# Designing a nanobody against PrrA

A loop phenylalanine stands out on the transcriptional regulatory protein PrrA of Mycobacterium kansasii, in a site it shares with a pair of neighbouring arginines and several hydrophobic helix residues. The binder is a nanobody. Every structure and binding outcome here comes from computation, and none from measurement.

Target sequence: MVETGRRRASINGIEIQLTRREFDLLAVLAQHATEILSRARLLELVWGNSHFAADTRVVDAFIDSVRSKLDLVCGPRLLHTVPSAGFVLRVQQ

Starting nanobody: QVQLVETGGGLVQPGGSLRLSCAASGFIFDDADMGWARQVPGKGLEWVSYIADDHIILYQDSVKGRFTISRDNAKSTVYLQMNSLKPEDTAVYYCATKYDDPEIDSERESWGQGTQVTVSS

Modelled complex:
């Protein structure tokens, strides 16, 4: 169970330490749980119309960081890459 | 009031180095994404480098290996070390941030006034 609120994130009651931008990324993914979000969509939703926030590569960097933190708690079961399409947060056994 | 003040620009010969500094105030610096962009004469604004923390750092391809971004949270300052400078690096360099503005319950983007970097023989 991924819970977000008041800038806190937890899995099965275990709090995960995220930076503010990492939290924003996870919150967007959780709000769209089971939906595949493209790199362009995530850039828009998390970074908006920023003129200095790099290009879509910033999405990959933050996805990698968030995935690492999630995987430490529950293994590779929540944040998945869908090749050529984007990323999705969903429970997978 | 949010302020970003860039310093460290100037005239340098090709192959030279400069270090830009950006002193920030008026927002929670430690939580903010910071970056550098540049305005090349006659062209649009282009991003140069981005830092969220010490392990998420990005560079435009044209400056990779030559430029290094860093931040000092205790001094609320972000830096850009520019080595092996080329005439193509001539631009006005701006520091930028995206910070949380509680008055509008959203993020705002703010920019400094810019510092001129000129690379010329």
């Amino acid at each position: 169970m991924v819970e977000t609120g008041r800038r806190r994130a937890s899995i099965n009651g275990i709090e995960i330490q995220l930076t503010r931008r990492e939290f924003d990324l996870l919150a967007v993914l959780a709000q769209h749980a089971t939906e595949i979000l493209s790199r362009a969509r995530l850039l828009e939703l998390v970074w908006g119309n920023s003129h200095f926030a790099a290009d879509t590569r910033v999405v990959d960097a933050f996805i990698d960081s968030v995935r690492s933190k999630l995987d430490l708690v529950c293994g590779p079961r929540l944040l998945h890459t869908v090749p050529s399409a984007g990323f999705v947060l969903r429970v997978q056994q | 009031q949010v302020q970003l003040v860039e310093t460290g620009g100037g005239l340098v010969q090709p192959g030279g180095s400069l270090r830009l500094s950006c002193a920030a105030s008026g927002f929670i610096f430690d939580d903010a994404d910071m970056g550098w962009a540049r305005q090349v004469p006659g062209k649009g604004l282009e991003w140069v480098s981005y830092i969220a923390d010490d392990h998420i750092i990005l560079y435009q391809d044209s400056v990779k290996g030559r430029f290094t971004i860093s931040r000092d949270n205790a001094k609320s300052t972000v830096y850009l070390q520019m080595n092996s400078l080329k005439p193509e690096d001539t631009a006005v360099y701006y520091c930028a941030t995206k910070y949380d503005d509680p008055e509008i319950d959203s993020e705002r983007e703010s920019w400094g006034q810019g510092t001129q970097v000129t690379v010329s023989s």

Numbering runs sequentially along each chain and follows no antibody scheme. All substitutions are in the binder, and each mutant is built on, and compared with, the best design so far.

1. Ala52 in CDR2 rests against target Phe62. Is it true that Ala52Gly would leave binding unaffected? No, predicted binding drops, and the starting design stays. Glycine makes no lasting contact, while binder Asp54 now reaches target Thr19 and lies near target Glu22. The lost methyl group and the meeting of two negative charges may both contribute.

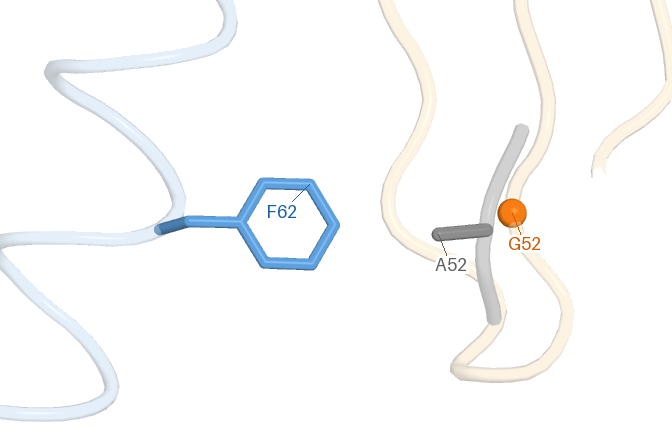
Ala52Gly beside target Phe62, with the old side chain in gray, the new in orange and the target in blue. Only one of the repeated predictions is pictured each time, with dashes for its possible hydrogen bonds; a bond that most other predictions lack is treated as absent in the text.

2. Asp54 in CDR2 has no stable partner, and Asp100 in CDR3 forms a salt bridge with target Arg7. Is Asp54Asn + Asp100Leu enhancing, neutral or detrimental for affinity? Enhancing, by prediction, and both substitutions are kept. Asn54 lies against target Thr19, Glu22 and Phe62 and hydrogen-bonds to Glu22, while Leu100 leans on target Arg20. Binder Asp53 gains hydrogen bonds to target Thr19 and the Arg20 backbone. An amide probably suits Glu22 better than an acid does, though neither substitution can be credited alone.

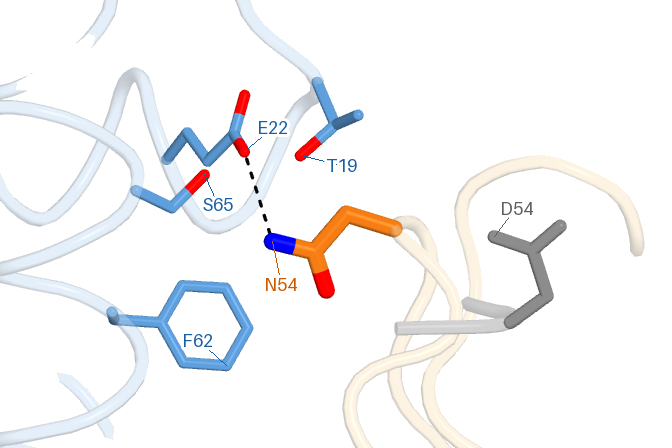
Asp54Asn among target Thr19, Glu22, Phe62 and Ser65, with the old binder laid onto the new pose.

3. Tyr50 in CDR2 hydrogen-bonds to target Trp47 and touches target Phe52, Ala53 and Val58, while Tyr99 in CDR3 only grazes target Arg20. Can Tyr50Phe + Tyr99Pro out-bind the best design so far? No, it is predicted to fall short and is dropped. Phe50 keeps the packing without the hydrogen bond, Pro99 has no lasting contact, and binder Glu107 loses its salt bridge to target Arg20. Either the missing hydroxyl or proline's constraint on the loop could be responsible.

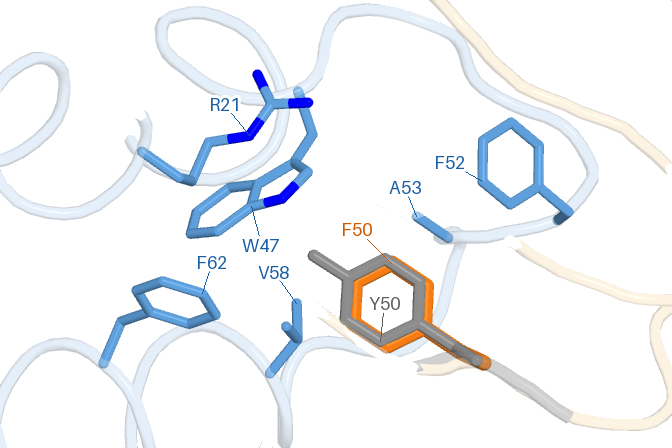
Tyr50Phe with target Arg21, Trp47, Phe52, Ala53, Val58 and Phe62.

4. Tyr99 makes only glancing contact with target Arg20. Is binding impaired by Tyr99Asn? No, modelled binding is preserved, but without a gain tyrosine stays. Asparagine also just brushes Arg20, which suggests that the ring adds little to the interface.

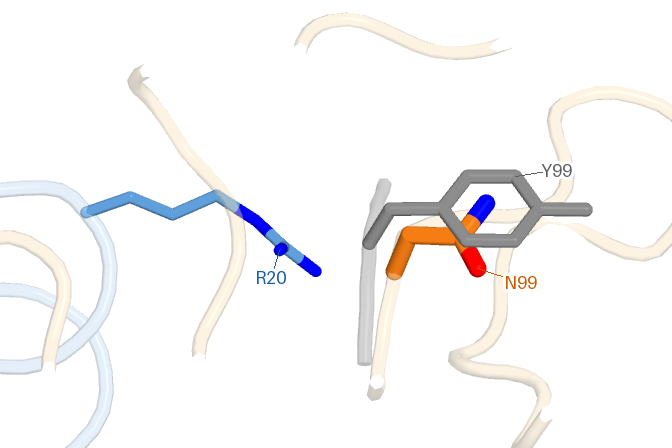
Tyr99Asn near target Arg20.

5. Leu58 in CDR2 sits against target Arg57 and Val58. Does Leu58Phe undermine what the best design so far does well? Yes, computed binding weakens, so leucine remains. The ring keeps both partners and adds target Ala61, but binder Tyr59 loses its backbone hydrogen bond to Arg57, and binder Trp47 leaves target Asp55. The extra bulk seems to unsettle its neighbours.

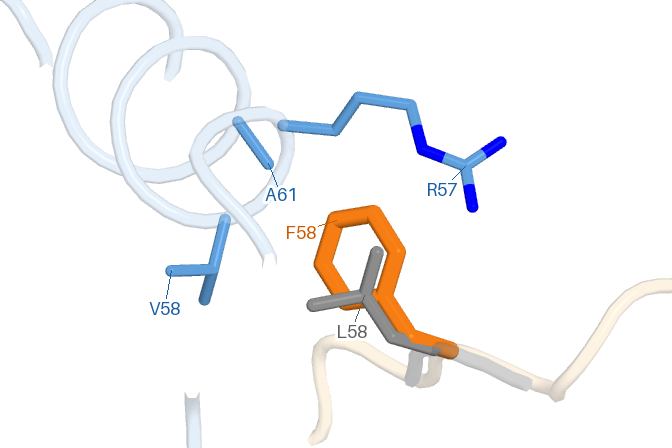
Leu58Phe against target Arg57, Val58 and Ala61.

6. Lys98 in CDR3 touches target Phe52, hydrogen-bonds to the backbone of target Trp47, and bonds through its own backbone to target Arg20. Is it true that Lys98Leu would leave binding unaffected? No, predicted binding rises, and Leu98 is carried forward. It gives up both hydrogen bonds and settles against target Ser50 and Phe52, while binder Glu109 gains a bond to the backbone of target His51. Leucine plausibly suits the aromatic surroundings, and it removes a positive charge near the target's arginines.

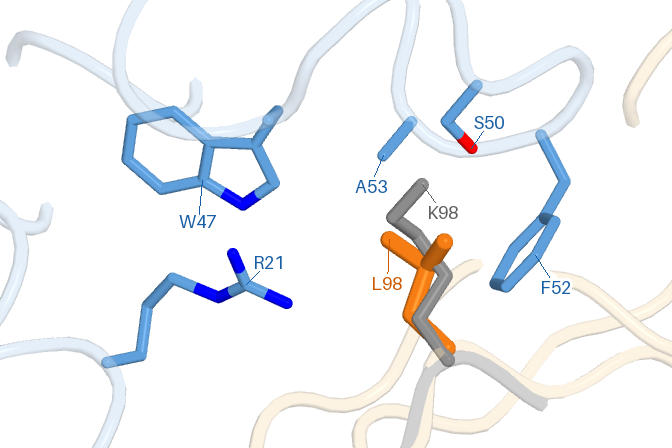
Lys98Leu with target Arg21, Trp47, Ser50, Phe52 and Ala53.

7. Glu109 in CDR3 hydrogen-bonds to target Ser50 and His51 and lies against target Phe52. How should the effect of Glu109Leu on affinity be classed: enhancing, neutral or detrimental? Detrimental in the model, so glutamate stays. Leucine retains only Phe52, and binder Trp111 loses touch with His51. This edge of the target loop appears to need a polar partner.

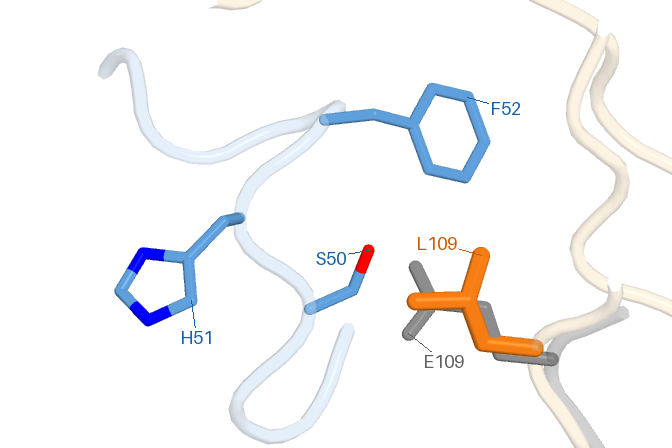
Glu109Leu beside target Ser50, His51 and Phe52.

8. Ala52 contacts target Phe62, and Glu107 in CDR3 forms salt bridges with target Arg20 and Arg21, close to the like charge of target Asp24. Can Ala52Gly + Glu107Asp out-bind the best design so far? Yes, it is predicted to, and both are adopted. Gly52 hardly reaches Phe62, and Asp107 keeps the same charged neighbours. Binder Tyr50 now meets Phe62, while binder Asp33 and Leu98 engage target Trp47. Two shorter side chains may let the surfaces settle closer. Ala52Gly alone hurt the starting design, but the background has since changed, so the credit cannot be divided.

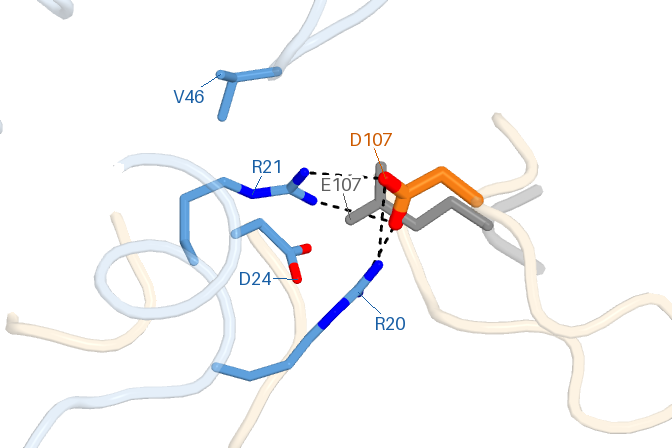
Glu107Asp with target Arg20, Arg21, Asp24 and Val46.

9. Asp107 pairs with target Arg20 and Arg21, and Glu109 holds target Ser50, His51 and Phe52. Is binding impaired by Asp107Thr + Glu109Ser? Yes, predicted binding is severely impaired, and the mutant is discarded. Thr107 offers just a hydrogen bond to Arg21, and Ser109 makes no stable contact. Serine is probably too short to reach the loop, though the lost salt bridges may add to the damage.

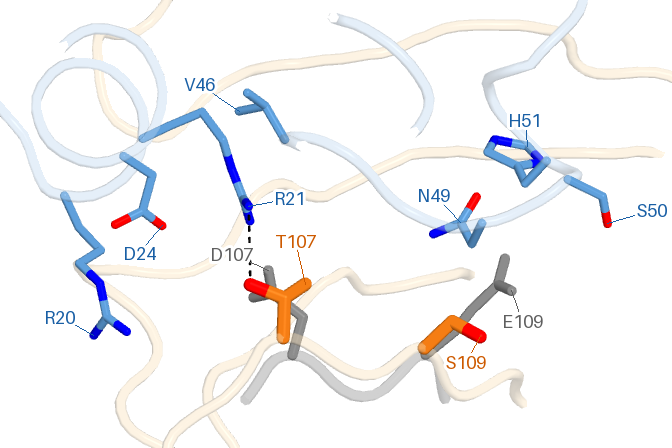
Asp107Thr + Glu109Ser with target Arg20, Arg21, Asp24, Val46, Asn49, Ser50 and His51.

10. Glu109 lies along target Ser50 and Phe52 and bonds to both the side chain and backbone of target His51. Does Glu109Tyr undermine the best design so far? Yes, expected binding falls, and glutamate is retained. Tyrosine touches the same residues and still hydrogen-bonds to the His51 side chain, but misses its backbone. Leucine and serine also lack that backbone bond, so it may be what sets glutamate apart.

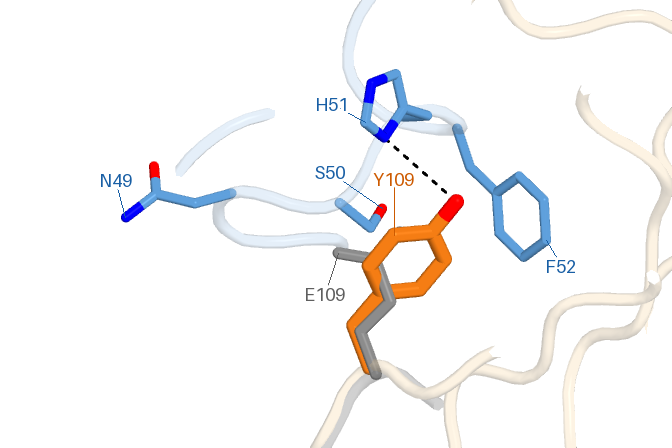
Glu109Tyr along target Asn49, Ser50, His51 and Phe52.

11. Asp33 in CDR1 forms a salt bridge with target Arg21 and a hydrogen bond with target Trp47, while Asn54 contacts target Thr19, Glu22 and Phe62. Is it true that Asp33Glu + Asn54Asp would leave binding unaffected? No, computed binding drops sharply, and neither is kept. Glu33 adds target Arg20 and Phe52 to its partners, but Asp54 leaves Phe62 and faces Glu22 with a like charge. Binder Tyr50 also loses its bond to target Trp47. Repulsion at 54 and crowding at 33 are both plausible causes.

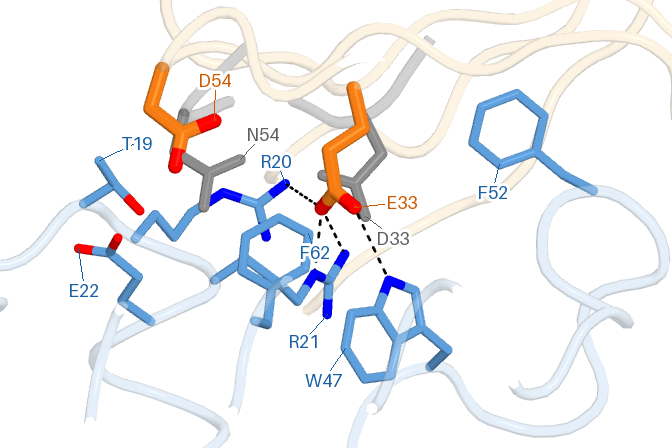
Asp33Glu + Asn54Asp with target Thr19, Arg20, Arg21, Glu22, Trp47, Phe52 and Phe62.

12. Asp107 bridges target Arg20 and Arg21, near target Asp24. Is Asp107Ser enhancing, neutral or detrimental? Neutral for predicted affinity, so aspartate stays. Serine hydrogen-bonds to Arg21, and binder Asp105 takes up a salt bridge with Arg20. That replacement, along with relief from Asp24, may offset the lost charge.

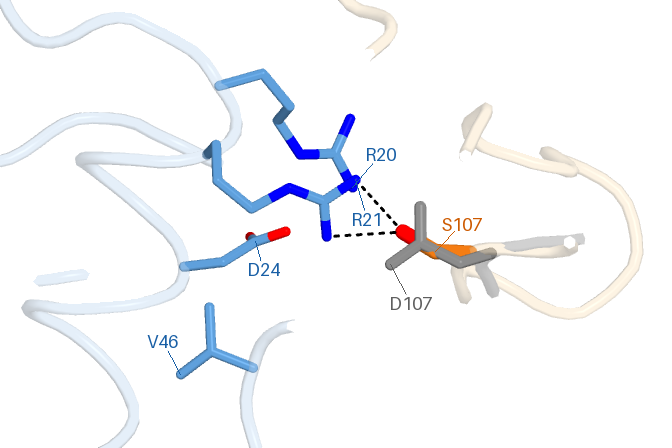
Asp107Ser with target Arg20, Arg21, Asp24 and Val46.

13. Tyr59 in CDR2 hydrogen-bonds through its backbone to target Arg57. Can the Tyr59Gln mutant out-bind the best design so far? No, the two tie in the model, and tyrosine remains. Glutamine only skims Arg57, which suggests that neither the ring nor that bond is essential.

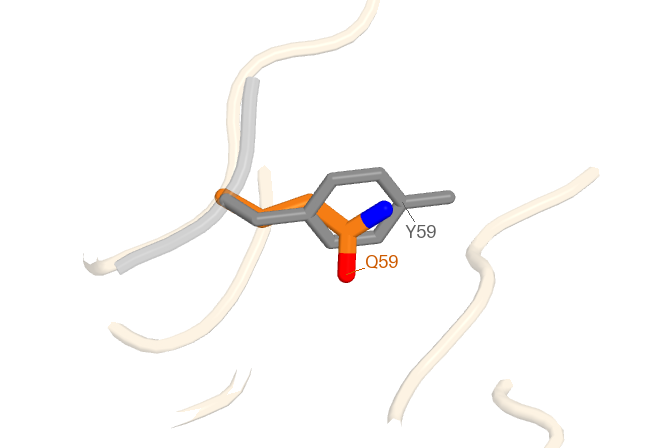
Tyr59Gln, with no target residue close enough to draw.

14. Asp53 in CDR2 hydrogen-bonds to target Thr19 and the backbone of target Arg20 and Arg21, while Ala96 in CDR3 touches target Phe52. Is binding impaired by Asp53Ile + Ala96Gly? Yes, the predicted loss is large, and both are rejected. Ile53 merely rests on Thr19, and Gly96 scarcely meets Phe52. Binder Trp47 also loses Phe52, and binder Tyr50 loses its bond to target Trp47. Aspartate probably caps exposed backbone amides at the start of a target helix, which isoleucine cannot do, although looser packing around Phe52 could matter too.

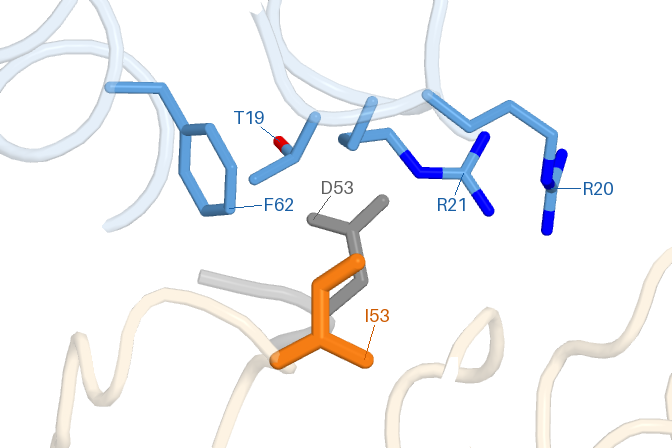
Asp53Ile near target Thr19, Arg20, Arg21 and Phe62.

15. Gly35 in CDR1 is only just in contact with target Phe52, and Asp107 pairs with target Arg20 and Arg21. Does Gly35Ile + Asp107Glu undermine what already works? Yes, modelled binding declines, and the pair is set aside. Glu107 keeps the salt bridges and Ile35 reaches target His51 and Phe52, but binder Trp47 parts from target Phe52 and Asp55. Added bulk at either position may disturb the fit.

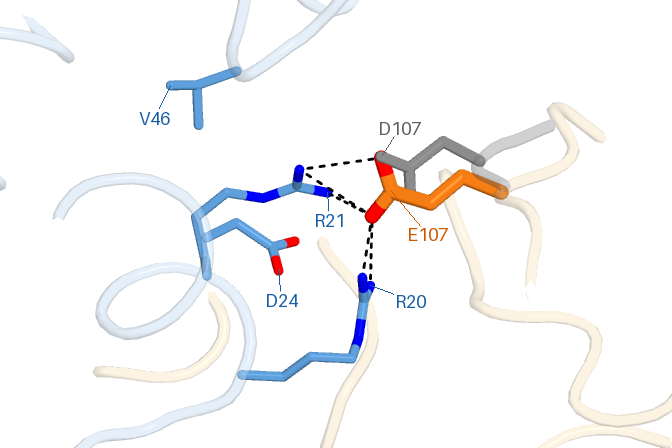
Asp107Glu with target Arg20, Arg21, Asp24 and Val46.

16. Glu103 in CDR3 has no persistent contact with the target. Is it true that Glu103Ser would leave binding unaffected? Yes, predicted binding is essentially unchanged, and glutamate stays. Serine finds no partner either, so this position probably lies outside the interface.

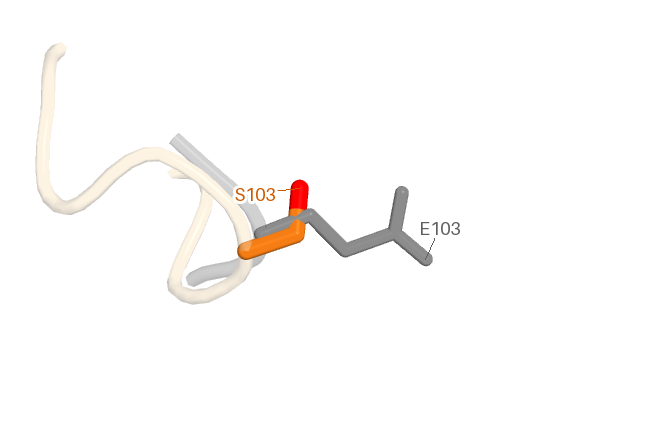
Glu103Ser, with no target residue near enough to show.

The best design overall is mutant 8, which carries Ala52Gly + Asp54Asn + Lys98Leu + Asp100Leu + Glu107Asp. It is predicted to bind far better than the starting nanobody, and its interface is modelled with confidence.

Final nanobody: QVQLVETGGGLVQPGGSLRLSCAASGFIFDDADMGWARQVPGKGLEWVSYIGDNHIILYQDSVKGRFTISRDNAKSTVYLQMNSLKPEDTAVYYCATLYLDPEIDSDRESWGQGTQVTVSS

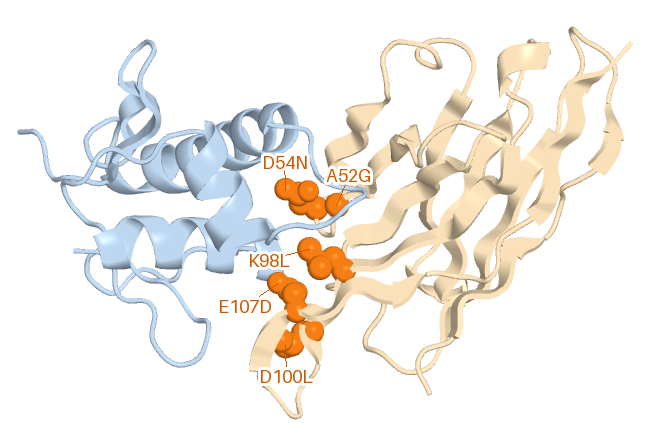
The final complex, with the target in pale blue, the binder in pale orange and the side chains that differ from the start as orange spheres.

Around target Phe52, the predictions favor a snug, largely hydrophobic lining from binder Trp47, Tyr50, Ala96 and Leu98. The clearest single-substitution lessons lie here: leucine is preferred to lysine at 98, and glutamate, which bonds to target His51, is preferred to leucine or tyrosine at 109.

Along target Thr19 to Glu22, the favored design has acids at binder positions 33 and 53, a neutral amide at 54 and leucine at 100. Position 107 takes a short polar side chain, either aspartate or serine. Apart from that last equivalence, these preferences rest on paired substitutions and are less certain. Binder positions 59, 99 and 103 tolerate the single substitutions tried.

The predictions argue against an aromatic ring at binder position 58 and against glycine at 52 as a lone change to the starting design. More tentatively, they disfavor an acid facing target Glu22, extra bulk at binder position 35, and removing the hydrogen-bonding groups of binder Tyr50 or Asp53.